Fitting an antibody to a mixed polar and nonpolar face of a DUF4325 protein

The site on this DUF4325 domain-containing protein from Pseudomonadota posed a problem of mixed chemistry. Across its helices, strands and loops, aliphatic and aromatic side chains lay among charges of both signs, so an antibody Fv had to cover greasy surface without stranding polar groups. Nothing was measured in the lab: the structures and the effect of every change were computed.

Target: MKSLIEINISKQFSREPAGRFPTDGPFCGEIFRKEFLIPALAQGERVVVILDGTEGYGSSFLDESFGGLVRNEGFNSEELHRRITIVSQEDESLSEEVWDYVDTAKPRAK

Starting Fv: VH: EVQLVESGGGLVQPGGSLRLSCAASGFTLSRHTISWVRQAPGKGLEWVASINLYNGRTDYADSVKGRFTISADTSKNTAYLQMNSLRAEDTAVYYCARSSFFSIVLALWGQGTLVTVSS VL: DIQMTQSPSSLSASVGDRVTITCRASQDIIFLLAWYQQKPGKAPKLLIYSADELESGVPSRFSGSGSGTDFTLTISSLQPEDFATYYCQQRWDTPYTFGQGTKVEIK

Modelled complex:
């Protein structure tokens, strides 16, 4: 297990991430969560996610990507704050928005 | 064993073309980023180009933009660097390197192939 | 473009010495800096990523530090196999520029 894994959305995923589910497009929040965030959290103690360099972020993308970790994947907010760092030098408010989605998300019953 | 092997280097006249190959073995070349880094004789390292196989994004150094094209053929597990309009300053050992799936850090390197551009 | 300035450009040291190499970025790259070792006739080898994270299989005498614009590679007790050229590389944005290199030679 690595101590740190870096994910750069604009370079490794998409410059135009958008939407919540695959029916919204191939670069949606559910796909990013399942193909990038979950494997990174399984393989690294800490995960850095770089938001800079995209055309922007919609609320549904950020919520499904990060809020979905709590709702669908069994993480809790305290663990995610400890293990994930959000880097957004272009717009520092995006980090706050991500953490708002994480902190207000509620686990779905399974 | 996981490795990258470059090929296709050689002697070429200015204005000529070459295609370099970077063959991957021990892993499937998919969703990774492949980069080309060159080193002129006695000089430092210079990043040349990258291709991200998950999203198709390509990026080039300004010194090669418009002349070089990076590509990949996943069915052959191989990346390529097409070099056109070659100049003497393109003379270098060309390395291919792979970043991990989640980062752009170059952890796996080939042994390099020499390109000499000379009359 | 982000320029990476290494110093010194070369140094001479003896086995057992503590060696420090610095790298300065022309702009804030947070911690997205890698260190590579290269021996003559060989491909570069990754030592350190994310400024201070040791790559698997790299000896613990290598360490990295720094953030923002100023970064340091330290070899705590130089060994015969450590005589090489060392490069930093920023990973913040394209072009992914390297420093000029620091050659570490036997005194």
């Amino acid at each position: 297990m690595k101590s740190l894994i870096e994910i750069n959305i604009s370079k490794q995923f998409s410059r135009e991430p958008a939407g919540r589910f695959p029916t919204d497009g191939p670069f949606c929040g559910e796909i990013f969560r399942k193909e990038f965030l979950i494997p990174a959290l399984a393989q690294g103690e800490r995960v850095v996610v770089i938001l800079d360099g995209t055309e922007g972020y919609g609320s549904s993308f950020l919520d499904e990507s990060f809020g979905g970790l709590v709702r669908n994947e069994g993480f809790n907010s305290e663990e995610l704050h400890r293990r994930i760092t959000i880097v957004s030098q272009e717009d520092e408010s995006l980090s706050e928005e991500v953490w708002d989605y994480v902190d207000t998300a509620k686990p779905r019953a399974k | 064993e996981v490795q990258l092997v470059e090929s296709g280097g050689g002697l070429v006249q200015p204005g000529g073309s070459l295609r370099l190959s970077c063959a991957a073995s021990g892993f499937t070349l998919s969703r990774h980023t492949i980069s080309w880094v060159r080193q002129a004789p006695g000089k430092g390292l210079e990043w040349v180009a990258s291709i991200n196989l998950y999203n198709g994004r390509t990026d080039y150094a300004d010194s090669v933009k418009g002349r070089f094209t990076i590509s990949a053929d996943t069915s052959k597990n191989t990346a390529y660097l097409q070099m056109n309009s070659l100049r003497a300053e393109d003379t270098a050992v060309y390395y291919c390197a792979r970043s991990s799936f989640f980062s752009i850090v170059l952890a796996l390197w080939g042994q390099g192939t020499l390109v000499t551009v000379s009359s | 473009d982000i320029q990476m300035t290494q110093s010194p450009s070369s140094l001479s040291a003896s086995v057992g010495d503590r060696v420090t190499i610095t790298c300065r970025a022309s702009q804030d790259i947070i911690f997205l800096l890698a260190w590579y070792q290269q021996k003559p006739g060989k491909a570069p080898k990754l030592l350190i990523y994310s400024a201070d994270e040791l790559e698997s299989g790299v000896p613990s005498r290598f360490s990295g530090s720094g953030s923002g614009t100023d970064f340091t590679l330290t070899i705590s007790s130089l060994q015969p196999e450590d005589f090489a050229t060392y490069y930093c590389q920023q990973r913040w944005d394209t072009p992914y520029t390297f420093g000029q290199g620091t050659k570490v030679e036997i005194k």

Numbering runs sequentially along each chain. Antibody residues carry VH or VL, and unlabelled ones belong to the target. In the starting model, VH lay against the helical residues Lys11, Gln12, Phe13, Glu35 and Phe36, while VL covered the strand residues Leu4, Glu6, Val48, Ile50 and Val87. Each mutant was made from, and compared with, the best design so far, the template.

With VH F102I and VL L32K in place, the Fv was predicted to bind far worse than the template. VH Phe102, in CDR-H3, had nestled among Ile5, Phe36, Pro39 and Ala40, and VL Leu32, in CDR-L1, had touched Glu6 and Ile50. The mutant could not be placed reliably. Either losing the ring or putting a charge beside Ile50 could have been responsible.

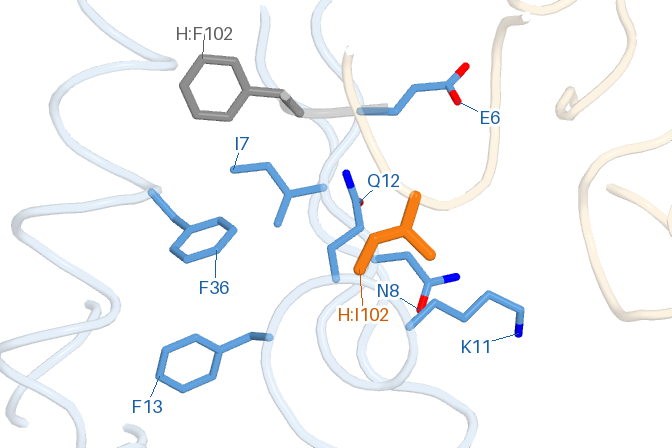
VH F102I near target Gln12, Phe13 and Phe36, with the mutant laid onto the earlier pose, the old side chain gray, the new orange and target residues blue. In every panel, a dashed line is a polar contact in that particular model; some don't hold up in repeat predictions, and the text doesn't count them.

The mutant combining VH Y54R and VH F101G was classed as strongly lowering predicted affinity. VH Tyr54, in CDR-H2, had leaned on Phe13 and Phe36 and hydrogen-bonded to Glu35, while VH Phe101, in CDR-H3, also met Phe36. No trustworthy pose emerged. Both changes stripped rings from one aromatic patch, but their effects could not be separated.

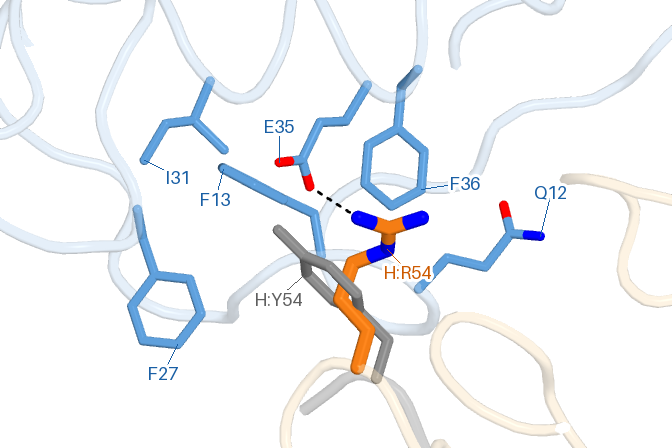
VH Y54R with target Phe13, Glu35 and Phe36.

For VH R31Y with VH R57N, predicted binding moved upward, and the pair entered the template. VH Arg31, in CDR-H1, had formed a salt bridge with Glu35. VH Arg57, in CDR-H2, had hydrogen-bonded to the Ser10 backbone but crowded the positive Lys11 and Arg15. Neither replacement kept a lasting contact. Relief of that repulsion plausibly outweighed the lost bonds, though neither change was tried alone.

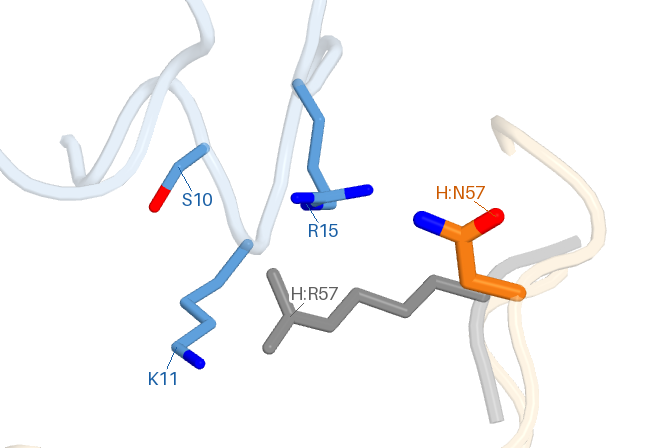
VH R57N with target Ser10, Lys11 and Arg15.

Carrying VH I104L, the Fv appeared in the model to match the template. The CDR-H3 isoleucine had rested against Gln12, and leucine reached Lys11 as well. Moving the branch of the side chain brought no evident benefit, and isoleucine stayed.

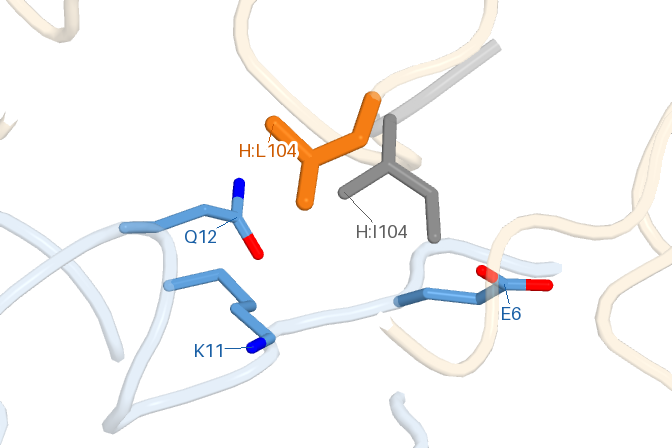
VH I104L with target Lys11 and Gln12.

The VH F101I mutant was predicted to preserve affinity. Isoleucine gave up the ring's contact with Phe36 but kept the main-chain hydrogen bond to Gln12. The ring therefore seemed dispensable, although the template retained it.

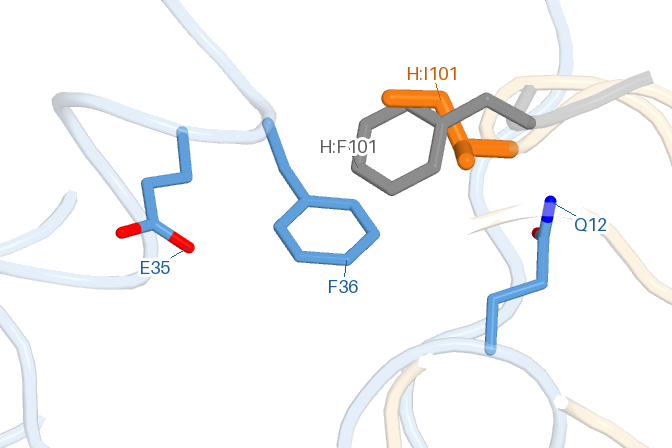
VH F101I with target Gln12 and Phe36.

For VL L32I, computed binding showed no real shift. Isoleucine still met Ile50 but no longer Glu6, and VL Trp92 took over the Val87 contact from VL Ile30. Either aliphatic residue apparently covered Ile50 adequately, and leucine remained.

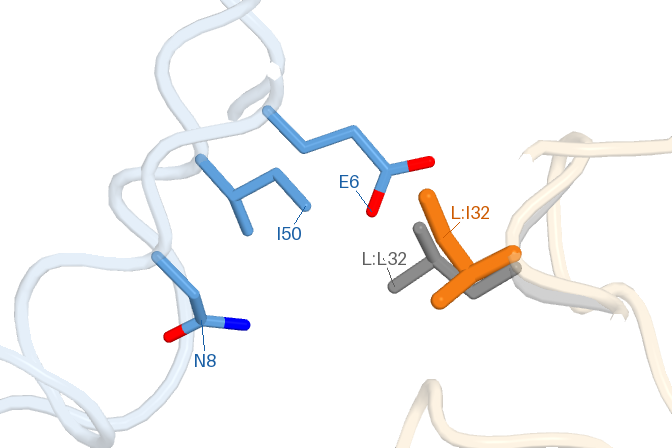
VL L32I with target Glu6 and Ile50.

With VH F102G and VL D28F together, the Fv was expected to fall far short of the template. Glycine kept the backbone bond to Gln12 and added one to Ile7, but vacated the hydrophobic patch around Ile5 and Phe36. In CDR-L1, VL Phe28 merely lay against Gln89, which the aspartate had hydrogen-bonded. I suspected the missing VH ring, though the second change confounded that reading.

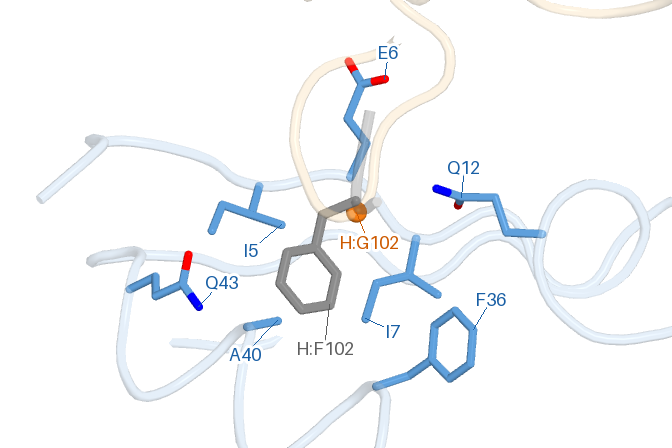
VH F102G with target Ile5, Ile7, Gln12 and Phe36.

The VL I30H mutant came out with lower predicted affinity. This CDR-L1 isoleucine had touched Val87 and Gln89, and histidine kept both while adding a hydrogen bond to Gln89. The contacts did not explain the loss, though partly burying a polar ring beside valine may have cost more than the bond returned.

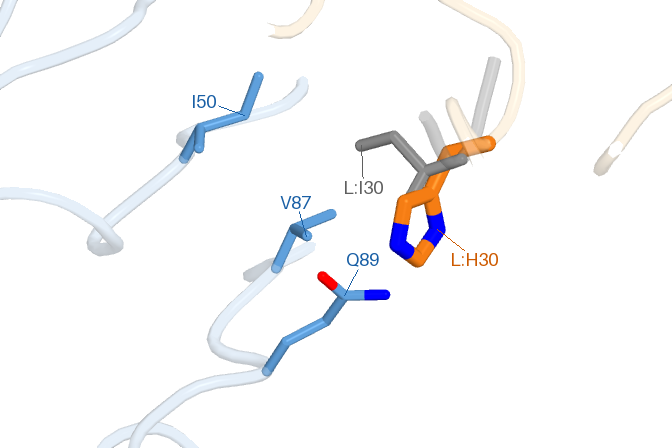
VL I30H with target Val87 and Gln89.

For VL R91Y, the predicted direction was upward, and the change was carried forward. The CDR-L3 arginine had found no stable partner, whereas tyrosine lay against Glu6 and hydrogen-bonded to it. VL Ile30 slipped off Val87. The ring probably presented a donor to the carboxylate better than the flexible arginine had, despite lacking a complementary charge.

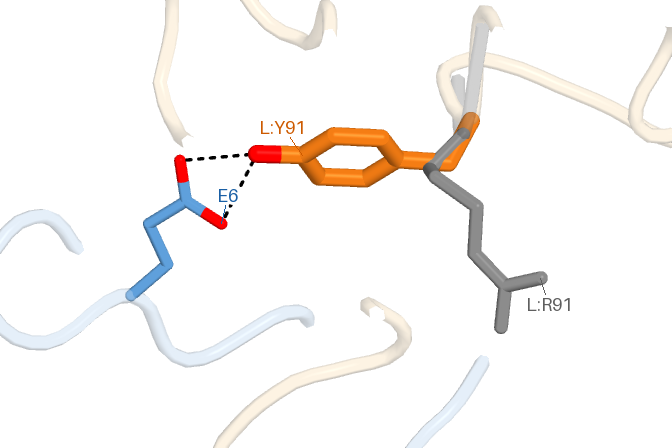
VL R91Y with target Glu6.

With VH S103W and VL S50V, modelled binding dropped far below the template's. The CDR-H3 serine had only grazed Glu6 and Gln12, while tryptophan pressed against Lys2, Ile5 and Glu6. In CDR-L2, valine traded the serine's hydrogen bond to Glu6 for contact with Leu4, and VL Tyr49 and VL Glu53 lost their hold on Leu4. Crowding and a less satisfied carboxylate were both plausible causes.

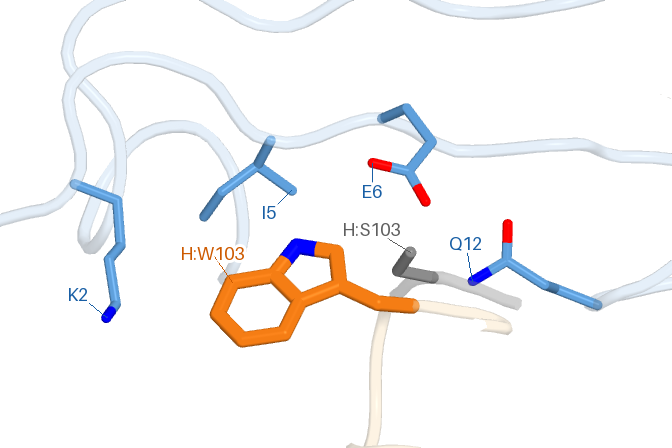
VH S103W with target Lys2, Ile5 and Glu6.

The VL F31Y mutant was predicted to lose a great deal of affinity. The CDR-L1 phenylalanine had sat against Val48 and Val87, but tyrosine only skimmed these and Glu6. The added hydroxyl presumably found no partner on this nonpolar surface and unseated the ring.

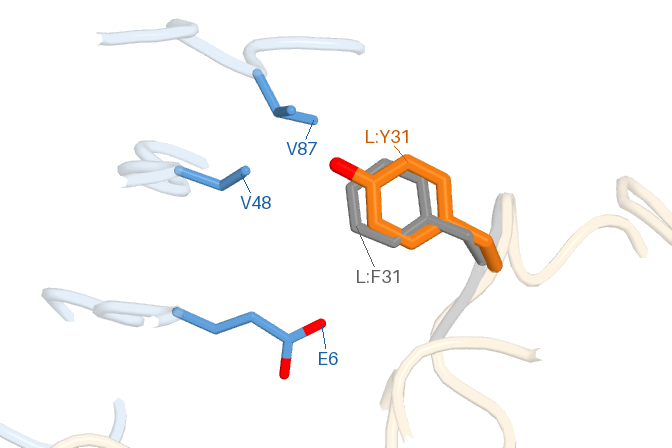
VL F31Y with target Val48 and Val87.

For VH Y54H, computed binding went down. Histidine kept the tyrosine's contacts with Phe13, Phe27 and Phe36 but lost the hydrogen bond to Glu35. The shorter, more polar ring probably could not reach the carboxylate from within that aromatic cluster.

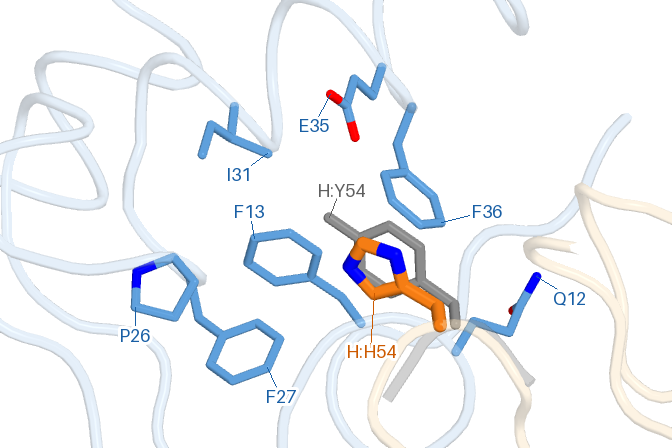
VH Y54H with target Phe13, Phe27, Glu35 and Phe36.

With VL S50K, the Fv was predicted to bind about as well as the template, which kept serine. Lysine bonded to the Leu4 backbone instead of Glu6, and CDR-L1 shifted, with VL Phe31 gaining Leu4 and Glu6 while VL Leu32 left Ile50. The serine's bond to Glu6 thus looked replaceable.

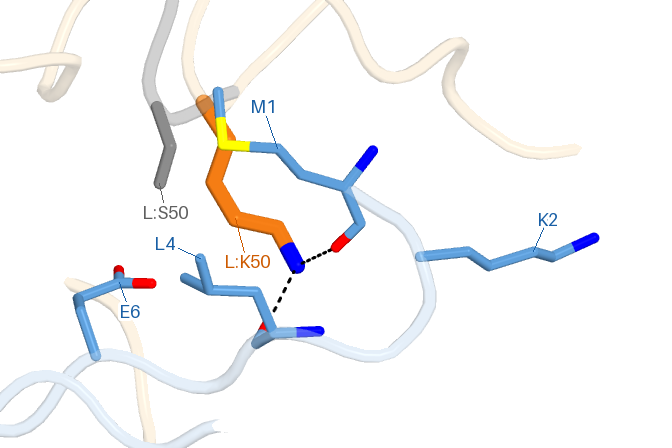
VL S50K with target Leu4 and Glu6.

The VH I104L mutant, now made on the template containing VL Tyr91, again preserved predicted affinity and was not kept. Both isomers rested against Lys11, suggesting that either shape could cover the lysine's aliphatic stem.

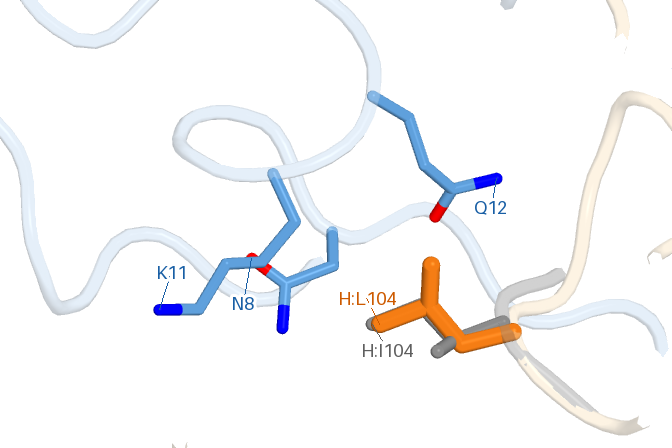
VH I104L with target Lys11 and Gln12.

For VL E53W, predicted binding stayed level. The CDR-L2 glutamate had hydrogen-bonded to Ser3 and touched Leu4, whereas tryptophan spread across Lys2, Ser3 and Leu4. Extra surface apparently just offset the lost bond, and glutamate stayed.

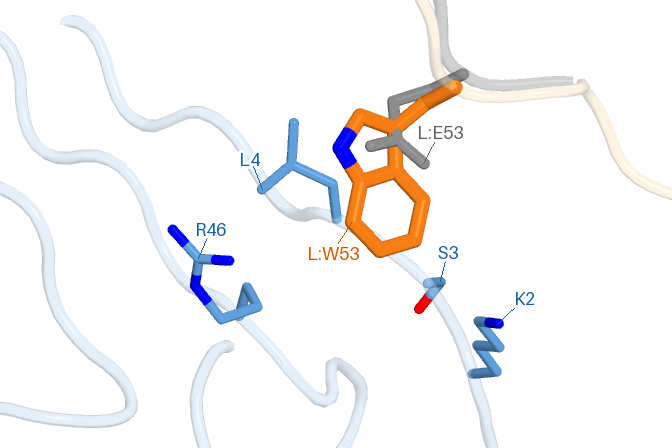
VL E53W with target Lys2, Ser3 and Leu4.

With VH F101L, the Fv again appeared to equal the template in the prediction, and phenylalanine was retained. Like isoleucine before it, leucine let go of Phe36 and preserved the backbone bond to Gln12, so aliphatic bulk seemed sufficient here.

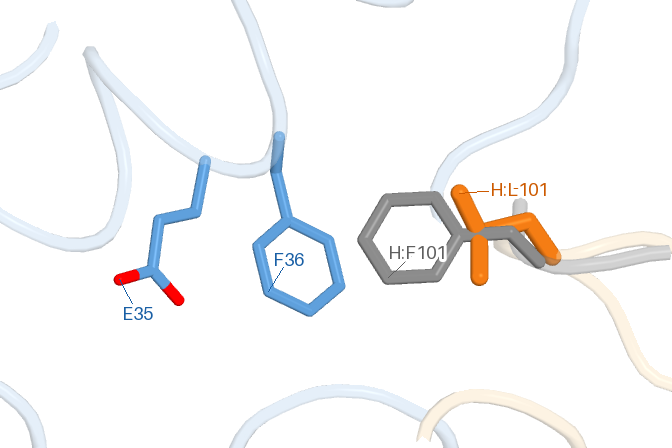
VH F101L with target Glu35 and Phe36.

The VH T33I mutant was predicted to enhance affinity and became the template. The CDR-H1 threonine had only brushed Gln12, and isoleucine did little more with Lys11 and Gln12. Around it, however, VH Asn52 gained a bond to the Gln12 backbone, and VH Phe102 reached Lys2 and paired backbones with Glu6. VH Asn55 loosened from Lys11 and Phe13, and VH Phe101 lost its Gln12 bond. The benefit was probably indirect, through resettling of neighbouring loops.

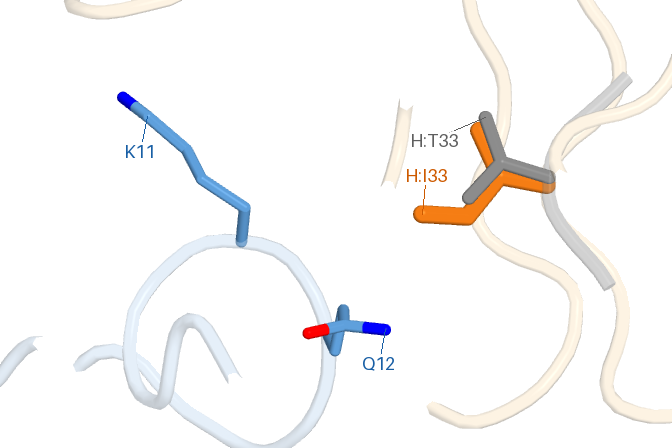
VH T33I with target Lys11 and Gln12.

That mutant was the best overall. It carried VH R31Y, T33I and R57N with VL R91Y, had a confidently modelled interface, and was predicted to bind far better than the starting Fv.

Final Fv: VH: EVQLVESGGGLVQPGGSLRLSCAASGFTLSYHIISWVRQAPGKGLEWVASINLYNGNTDYADSVKGRFTISADTSKNTAYLQMNSLRAEDTAVYYCARSSFFSIVLALWGQGTLVTVSS VL: DIQMTQSPSSLSASVGDRVTITCRASQDIIFLLAWYQQKPGKAPKLLIYSADELESGVPSRFSGSGSGTDFTLTISSLQPEDFATYYCQQYWDTPYTFGQGTKVEIK

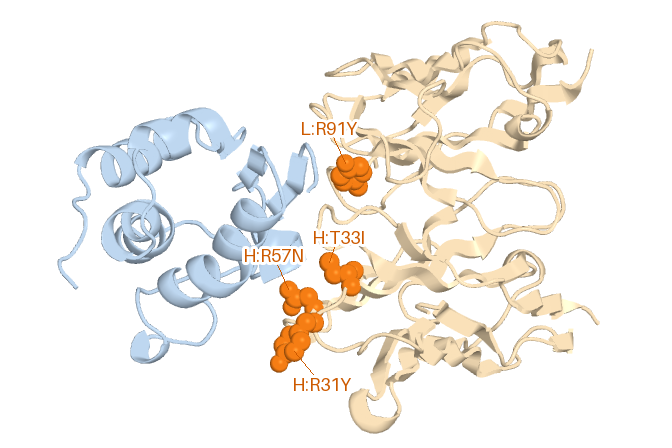
The final complex, with the target pale blue, the Fv pale orange and side chains differing from the start as orange spheres.

Taken together, the predictions favored a tyrosine at VH 54, spanning Phe13, Phe27 and Phe36 while bonding to Glu35, and another at VL 91 for Glu6, which VH Ser103 and VL Ser50 also engaged. They favored nonpolar cover for the strands, with VL Phe31 on Val48 and Val87, VL Leu32 or isoleucine on Ile50, and VL Ile30 nearby. VH Phe102, finally against Lys2 and Ile5, seemed worth keeping, though it was never changed alone. Near Lys11 and Arg15, the preferred designs had neutral VH Asn57, a salt bridge from VL Asp93 to Lys11, and isoleucine at VH 33.

VH 101 and 104 tolerated aliphatic swaps, and VL 50 and 53 accepted quite different side chains. The things to avoid were a hydroxyl on the VL 31 ring, histidine at VL 30 or VH 54 and, less certainly, positive charge facing Lys11 and Arg15, a smaller residue at VH 102 or bulk at VH 103.